Mutational analysis of a nanobody against a TfoX N-terminal domain-containing protein

The target is a TfoX N-terminal domain-containing protein from Nocardioidaceae, possibly a single domain of the full protein. The site is mostly helical and combines acidic and basic side chains with a group of hydrophobic ones.

Target sequence: MAYDVELADRIRDVLETTDDLDVPSEVVEKQMFGGLGFLVGGHMAVAAGSRGDLMVRVDPDRAPELLALAHVEPMVMSGRPAEGWLRVAAEGCLEVDDLRRWVEVGLERVRQLPPKPGKG

Starting nanobody (VHH) sequence: QVQLVESGGGSVQAGGSLRLSCAASGQPFIQYNYGWFRQAPGKEREGVAALERITRRTYYADSVKGRFTVSLDNAKNTVYLQMNSLKPEDTALYYCAAVSIGRFRGLSPSGYSYWGQGTQVTVSA

This is the structural model for those sequences.
């Protein structure tokens, strides 16, 4: 299974129903290897993994602090840690408030990035 | 269980500044969210400032917005409350409180599990 469909639905719900996240008007979904990505301004903020895990884009300077939390581990791609990405195990995303917090982290990181030229 | 010790309280005149510190020990500092609360004599304990670690969102009571700043120092296991432009109505016993990271409750005192003994702040007119 390429991604957890229930988690993807939960991410959509968070993005649609949570006023205080300041969600941009356009969120694009993109299926990728090992997940379903949620993109803002051409930057992927979060992705739903295949086992209920959440991949979250973070400021690399924050990664050491966040990796010390329960249920948070490095996102590994091609056998190497992907800089600026974390994986949150399903246990860390069970409650809606937990999921919302991590989605907010991803969205905030993307707001810090320069806009990508393109279909804007 | 996490233990919390506040310091930095004292007496100042209105318009002055104080910086409160809350040293945390006994459990990993980064596994908790922290908040500052206060209680004046005869009043209920109220939320002053809190910081949600994962999101870095800060929350402030309306009465202190623009004057107080909450912050963390992970290296020193310490939470700070910078209090500027102090007013006599800020006089209270100030508490640091903690809750496990998944159970953040903003400025609600009932949502926090661990409390310090408090540090007194007195602001004279």
């Amino acid at each position: 299974m390429a991604y957890d469909v229930e988690l993807a639905d939960r991410i959509r719900d968070v993005l649609e129903t949570t006023d205080d996240l300041d969600v941009p008007s356009e969120v694009v979904e993109k299926q990728m290897f090992g997940g379903l990505g949620f993109l803002v301004g051409g930057h992927m903020a979060v992705a739903a993994g295949s086992r209920g895990d959440l991949m979250v884009r973070v400021d690399p300077d924050r990664a050491p602090e966040l990796l010390a939390l329960a249920h948070v581990e490095p996102m590994v791609m091609s056998g190497r840690p992907a800089e600026g990405w974390l994986r949150v195990a399903a246990e860390g995303c069970l409650e809606v408030d937990d999921l919302r917090r991590w989605v907010e982290v991803g969205l905030e990181r993307v707001r810090q990035l320069p806009p990508k030229p393109g279909k804007g | 269980q996490v233990q919390l010790v506040e310091s930095g309280g004292g007496s100042v005149q209105a318009g002055g500044s104080l910086r409160l510190s809350c040293a945390a020990s006994g459990q990993p500092f980064i596994q908790y969210n922290y908040g500052w609360f206060r209680q004046a004599p005869g009043k209920e304990r109220e939320g002053v400032a809190a910081l949600e670690r994962i999101t870095r969102r800060t929350y402030y009571a309306d009465s202190v917005k623009g004057r107080f700043t909450v912050s963390l120092d992970n290296a020193k296991n310490t939470v700070y409350l910078q209090m500027n432009s102090l007013k006599p109505e800020d006089t209270a016993l100030y508490y640091c409180a903690a809750v496990s990271i998944g159970r953040f409750r903003g400025l609600s005192p009932s949502g926090y599990s661990y409390w310090g003994q408090g540090t007194q702040v007195t602001v004279s007119a």

All structures and binding changes described here are computed, not measured in the laboratory. Numbering is sequential along each chain and follows no antibody scheme. Residues belong to the nanobody unless marked as the target's.

In the starting model, CDR2 supplies most of the interface. E52 forms a salt bridge with target R101, R53 and R56 with target E65, and R57 with target E104. I54 rests against target L69 and W102, and T55 against target R101 and E104. In CDR1, I30 touches target A68. In CDR3, I101 meets target L69, and the G102 backbone hydrogen-bonds to target R101.

(1) I101V, in CDR3, is predicted to strengthen binding. Valine is one carbon smaller than isoleucine, but both make a hydrophobic contact with target L69, so the contacts do not explain the gain. This mutant becomes the best design so far.

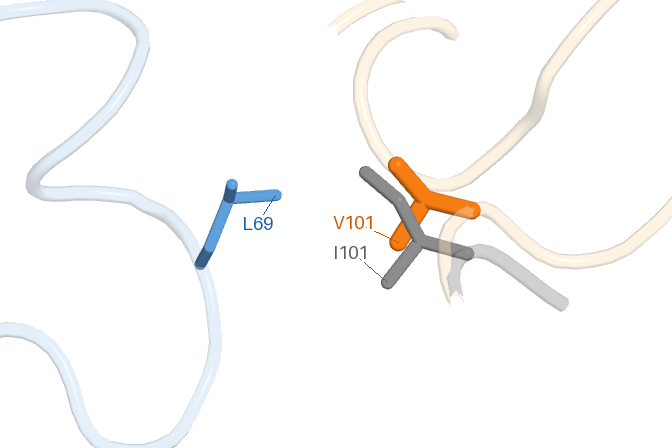
I101V beside target L69, with the old side chain in gray, the new one in orange and the target in blue. Throughout, dashed lines are the polar contacts of just the one model drawn; the discussion ignores those that don't recur across predictions.

(2) R57M/G102L is much less likely to bind, by the model, and is dropped. Beforehand, R57 in CDR2 lies against target D20, hydrogen-bonds to its backbone and pairs with target E104, while G102 in CDR3 bonds to target R101. The mutant cannot be placed reliably on the target. Methionine lacks arginine's charge and hydrogen-bond donors, and leucine may crowd or stiffen the loop, so either mutation could be responsible.

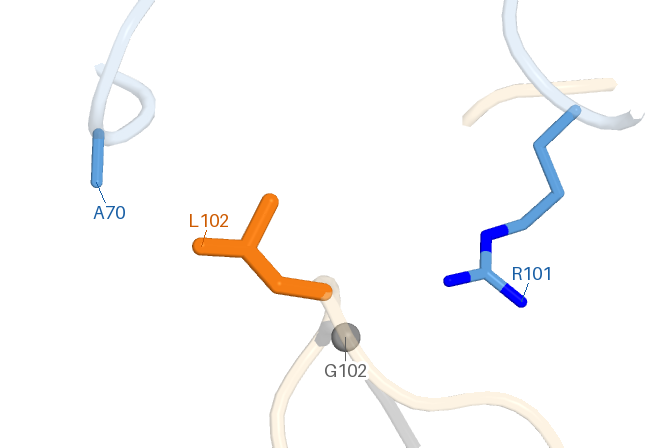
G102L, shown with target A70 and R101.

(3) R57V alone is predicted to weaken binding greatly, and no dependable complex emerges. A short, nonpolar valine can replace neither the salt bridge to target E104 nor the hydrogen bond to target D20. This acidic part of the site therefore appears to need a long, positive side chain, and R57 stays.

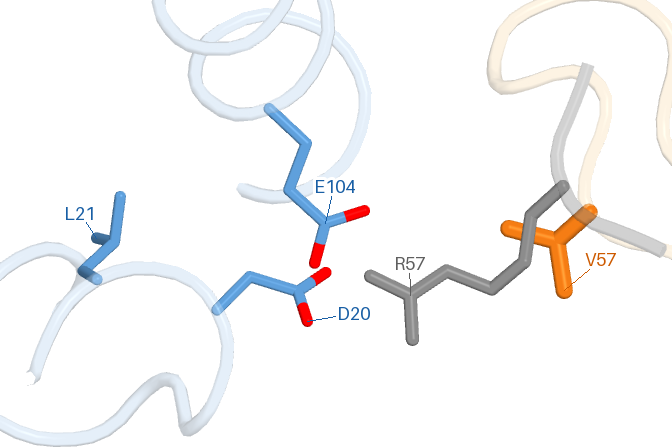
R57V, shown with target D20, L21 and E104.

(4) R53Q/G102S leaves predicted binding about the same. Glutamine gives up the CDR2 salt bridge to target E65, but the backbone hydrogen bonds from position 53 to target R62 and from position 102 to target R101 both persist. N74 gains a hydrogen bond to target E65, which may offset the loss, and I30 shifts from target A68 to target L69. Neither mutation is carried forward.

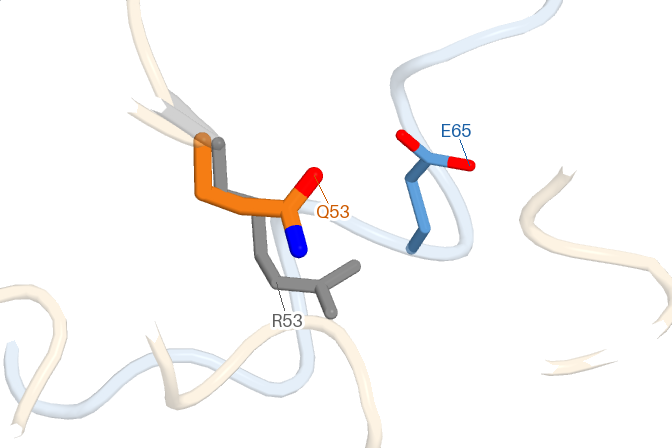
R53Q, shown with target E65.

(5) I54A/R56G, both in CDR2, is predicted to be very harmful. In the best design so far, I54 fits against target L69 and W102, and R56 runs alongside target R62 while pairing with target E65. The mutant has no well-defined binding position. Shortening both side chains probably sacrifices hydrophobic contact and a salt bridge together, and the pair is discarded.

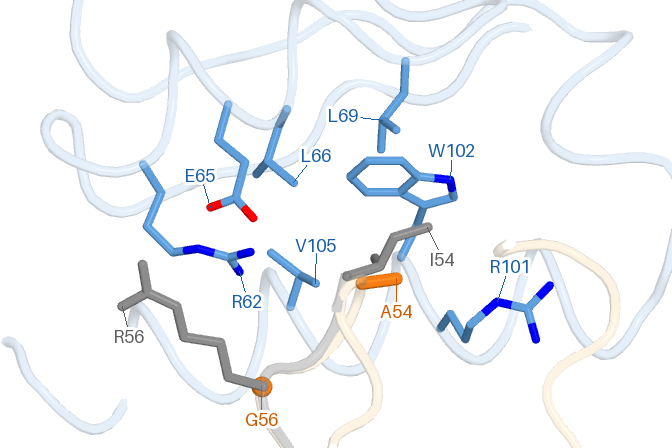
I54A/R56G laid onto the earlier design's pose, with target R62, E65, L66, L69, R101, W102 and V105.

(6) With T55F, predicted binding falls sharply. The small CDR2 threonine sits against target R101 and E104, whereas the phenylalanine mutant yields no trustworthy arrangement. An aromatic ring may be too bulky or too nonpolar for a place beside these charged helical residues. T55 is retained.

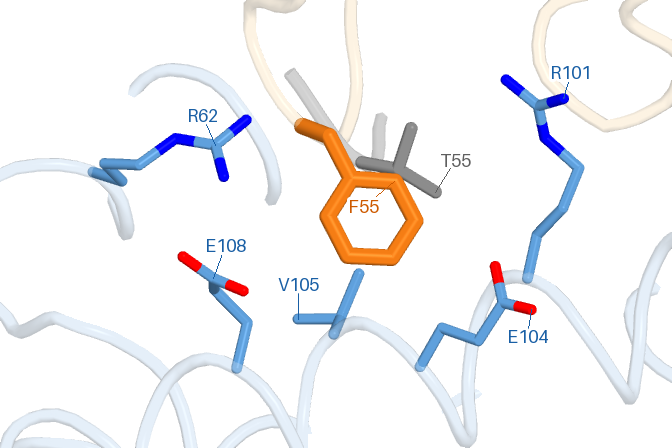
T55F, shown with target R62, R101, E104, V105 and E108.

(7) N33S/S108D, in CDR1 and CDR3 respectively, is predicted to be helpful. Neither position contacts the target consistently, before or after mutation. Elsewhere, new hydrogen bonds join N74 to target E65 and the F104 backbone to target R101. The benefit may thus be indirect, through loop conformation, and cannot be assigned to either mutation alone. Both join I101V in the best design so far.

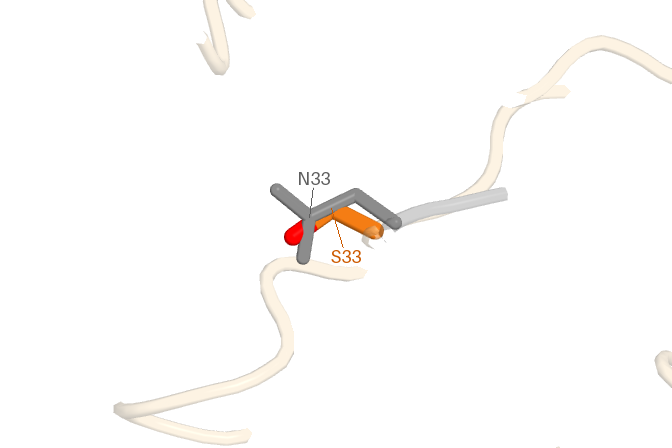
N33S, with no target residue near enough to be drawn.

(8) V101I/R105E, both in CDR3, is predicted to be harmless but no improvement. V101 now only grazes target L69 and R101, and isoleucine restores fuller contact with target L69. Position 105 has no stable partner on the target as either arginine or glutamate. The two effects may be small or may cancel, and neither mutation is kept.

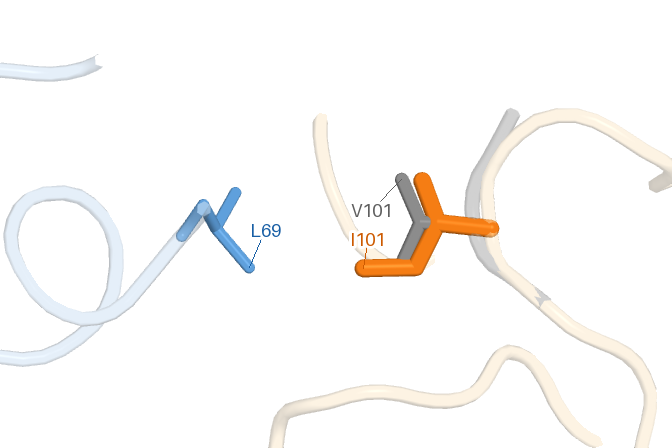
V101I, shown with target L69.

(9) I30L/T55I makes binding far less likely, by the model. L30 in CDR1 preserves the contacts of I30 with target E65 and A68. Position 55, however, leaves target R101 and lies against target E104, V105 and E108, while R57 loses both its contact and its hydrogen bond with target D20. A larger residue at 55 plausibly displaces CDR2, consistent with T55F, although a cost from I30L is not excluded. The mutant is set aside.

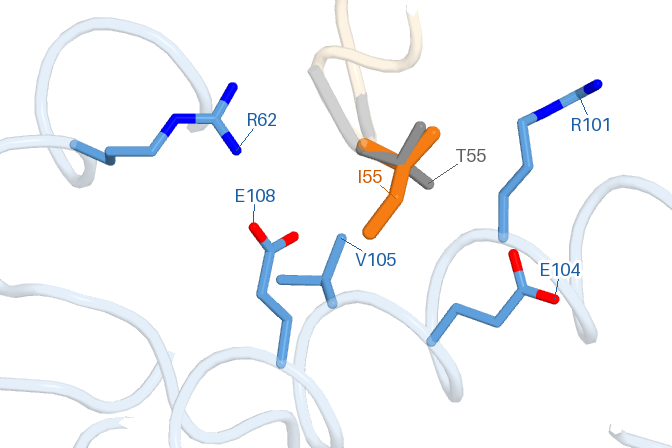
T55I, shown with target R62, R101, E104, V105 and E108.

(10) E52Q/R56Y is predicted to weaken binding severely and is not adopted. E52 and R56 form salt bridges with target R101 and E65, respectively, and with both replaced by neutral residues the model finds no convincing complex. The loss of complementary charge in CDR2 is a likely cause, though the bulk of tyrosine may contribute.

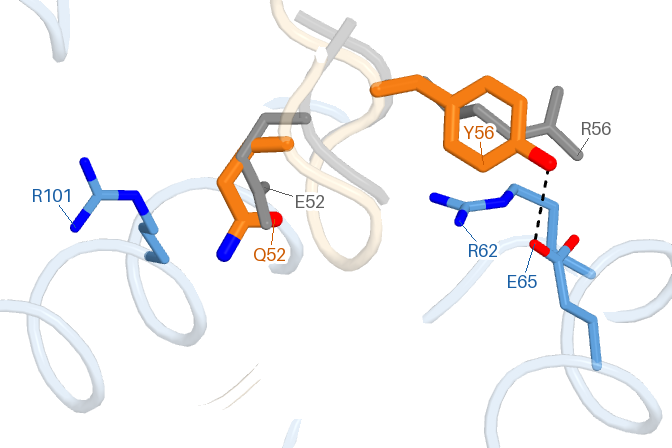
E52Q/R56Y, shown with target R62, E65 and R101.

(11) For R56D/F104W, the model predicts weaker binding. R56 pairs with target E65 while lying near the like-charged target R62. Aspartate reverses this, pairing with target R62 and facing repulsion from target E65. In CDR3, W104 only brushes target R101, without the backbone hydrogen bond that F104 makes. I54 also loses contact with target L69. The new salt bridge apparently does not cover these losses, and the best design so far is unchanged.

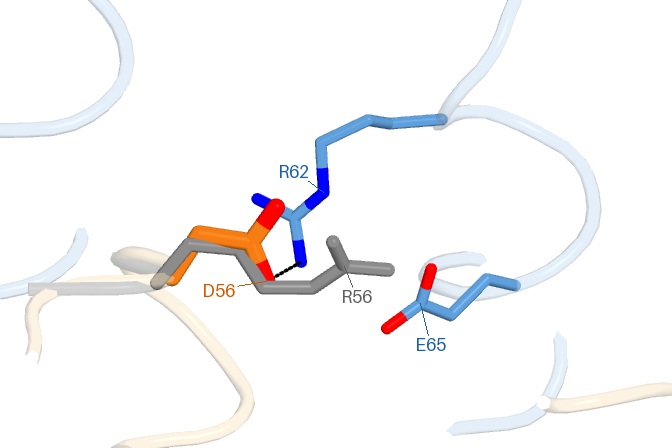
R56D, shown with target R62 and E65.

(12) I30R/R53K is predicted to be highly harmful. I30 lies against target E65 and A68, and R53 both touches target E65 and forms a salt bridge with it. The mutant's placement is too uncertain to assign contacts. Because lysine keeps the charge and glutamine was tolerated at 53 in mutant 4, suspicion falls on the long, charged residue at 30, but neither mutation is tested alone. Both are dropped.

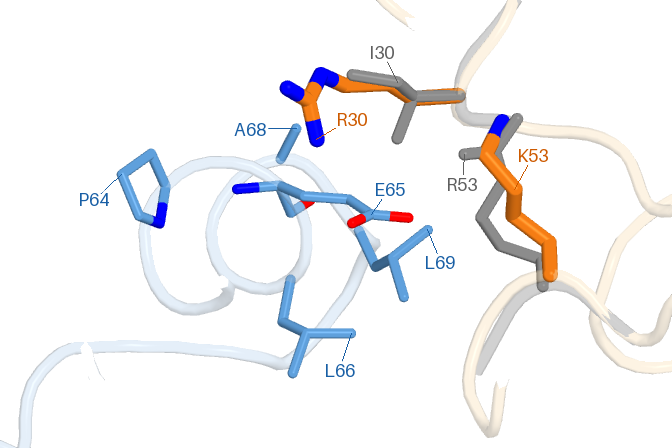
I30R/R53K laid onto the earlier design's pose, with target P64, E65, L66, A68 and L69.

(13) Q31M/F104I greatly reduces the modelled likelihood of binding and is rejected. Q31 in CDR1 hydrogen-bonds to the backbone of target A68, and the F104 backbone to target R101. No reliable pose remains after mutation. A methionine side chain cannot donate the first bond, and a β-branched isoleucine might distort the backbone that makes the second.

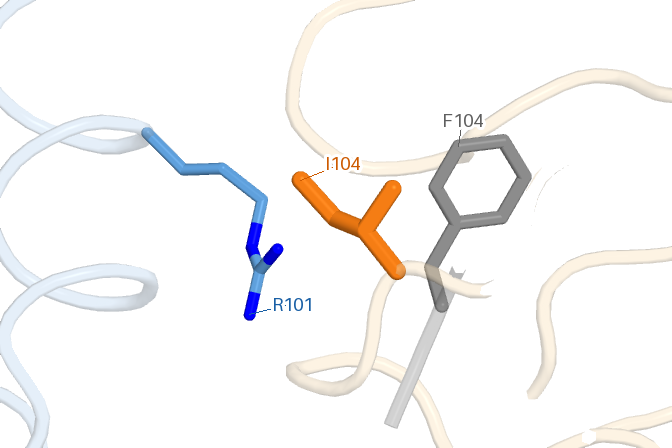
F104I, shown with target R101.

(14) V101F/R103K, both in CDR3, is more likely to bind, by the model. Where valine scarcely reaches target L69 and R101, phenylalanine lies against the target loop residues L69 and A70. Position 103 makes no lasting contact in either form. Target L69 also gains contact with R53 and loses it with I54. Better coverage of the hydrophobic loop is a plausible explanation, although R103K may contribute. Both mutations are carried forward.

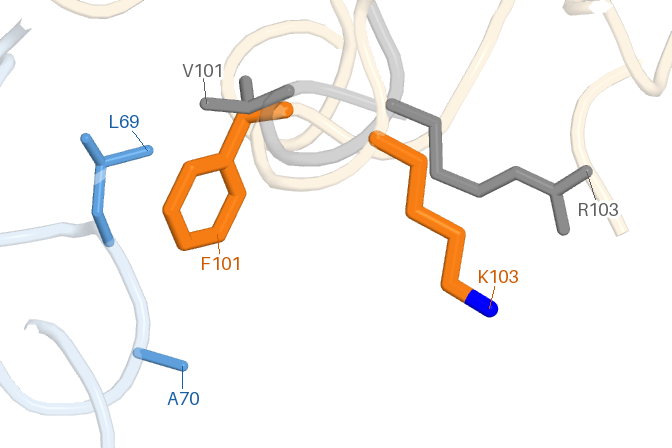
V101F/R103K, shown with target L69 and A70.

(15) E52A/R53Y brings a large predicted loss of binding and is not kept. E52 pairs with target R101, while R53 pairs with target E65 and touches target L69. The mutant settles into no clear position on the target. As in mutant 10, removing two CDR2 salt bridges at once probably costs too much, but their separate contributions are unresolved.

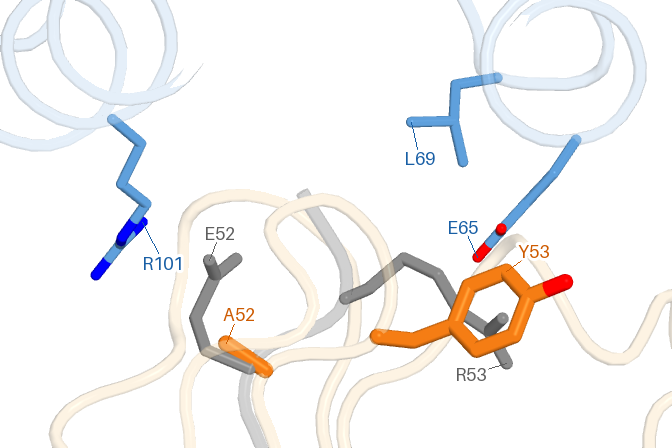
E52A/R53Y laid onto the earlier design's pose, with target E65, L69 and R101.

The best design overall is mutant 14, which carries N33S/I101F/R103K/S108D relative to the start. By the model it is far more likely to bind than the starting nanobody, and its interface is predicted with confidence.

Final sequence: QVQLVESGGGSVQAGGSLRLSCAASGQPFIQYSYGWFRQAPGKEREGVAALERITRRTYYADSVKGRFTVSLDNAKNTVYLQMNSLKPEDTALYYCAAVSFGKFRGLDPSGYSYWGQGTQVTVSA

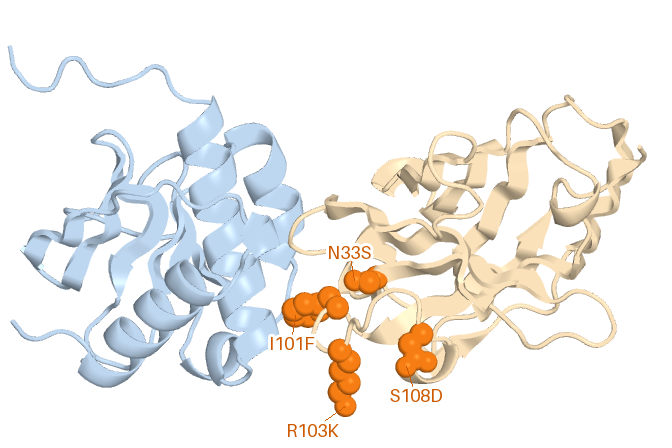
The final complex, with the target in pale blue, the nanobody in pale orange and the side chains that differ from the start as orange spheres.

The predictions favor a binder whose CDR2 matches the charges of this site: an acid at 52 for target R101, arginine at 56 for target E65, and arginine at 57 for target D20 and E104. Of these, only R57 is supported by a single mutation. The R53 salt bridge appears dispensable in at least one context. Between the charges, the model favors a hydrophobic I54 against target W102 and a small threonine at 55.

Around this core, the favored design has a hydrophobic residue at 30, a hydrogen-bond donor at 31, an aromatic ring at 101 over target L69 and A70, and F104 with its backbone bonded to target R101. R105 also pairs with target D97 in the final model, and S33 with D108 seems to help indirectly. The predictions argue against large nonpolar residues at 55 and nonpolar ones at 57. From paired mutations only, they also discourage truncating 54, neutralizing 52, removing or reversing the charge at 56, and replacing I30, Q31 or F104.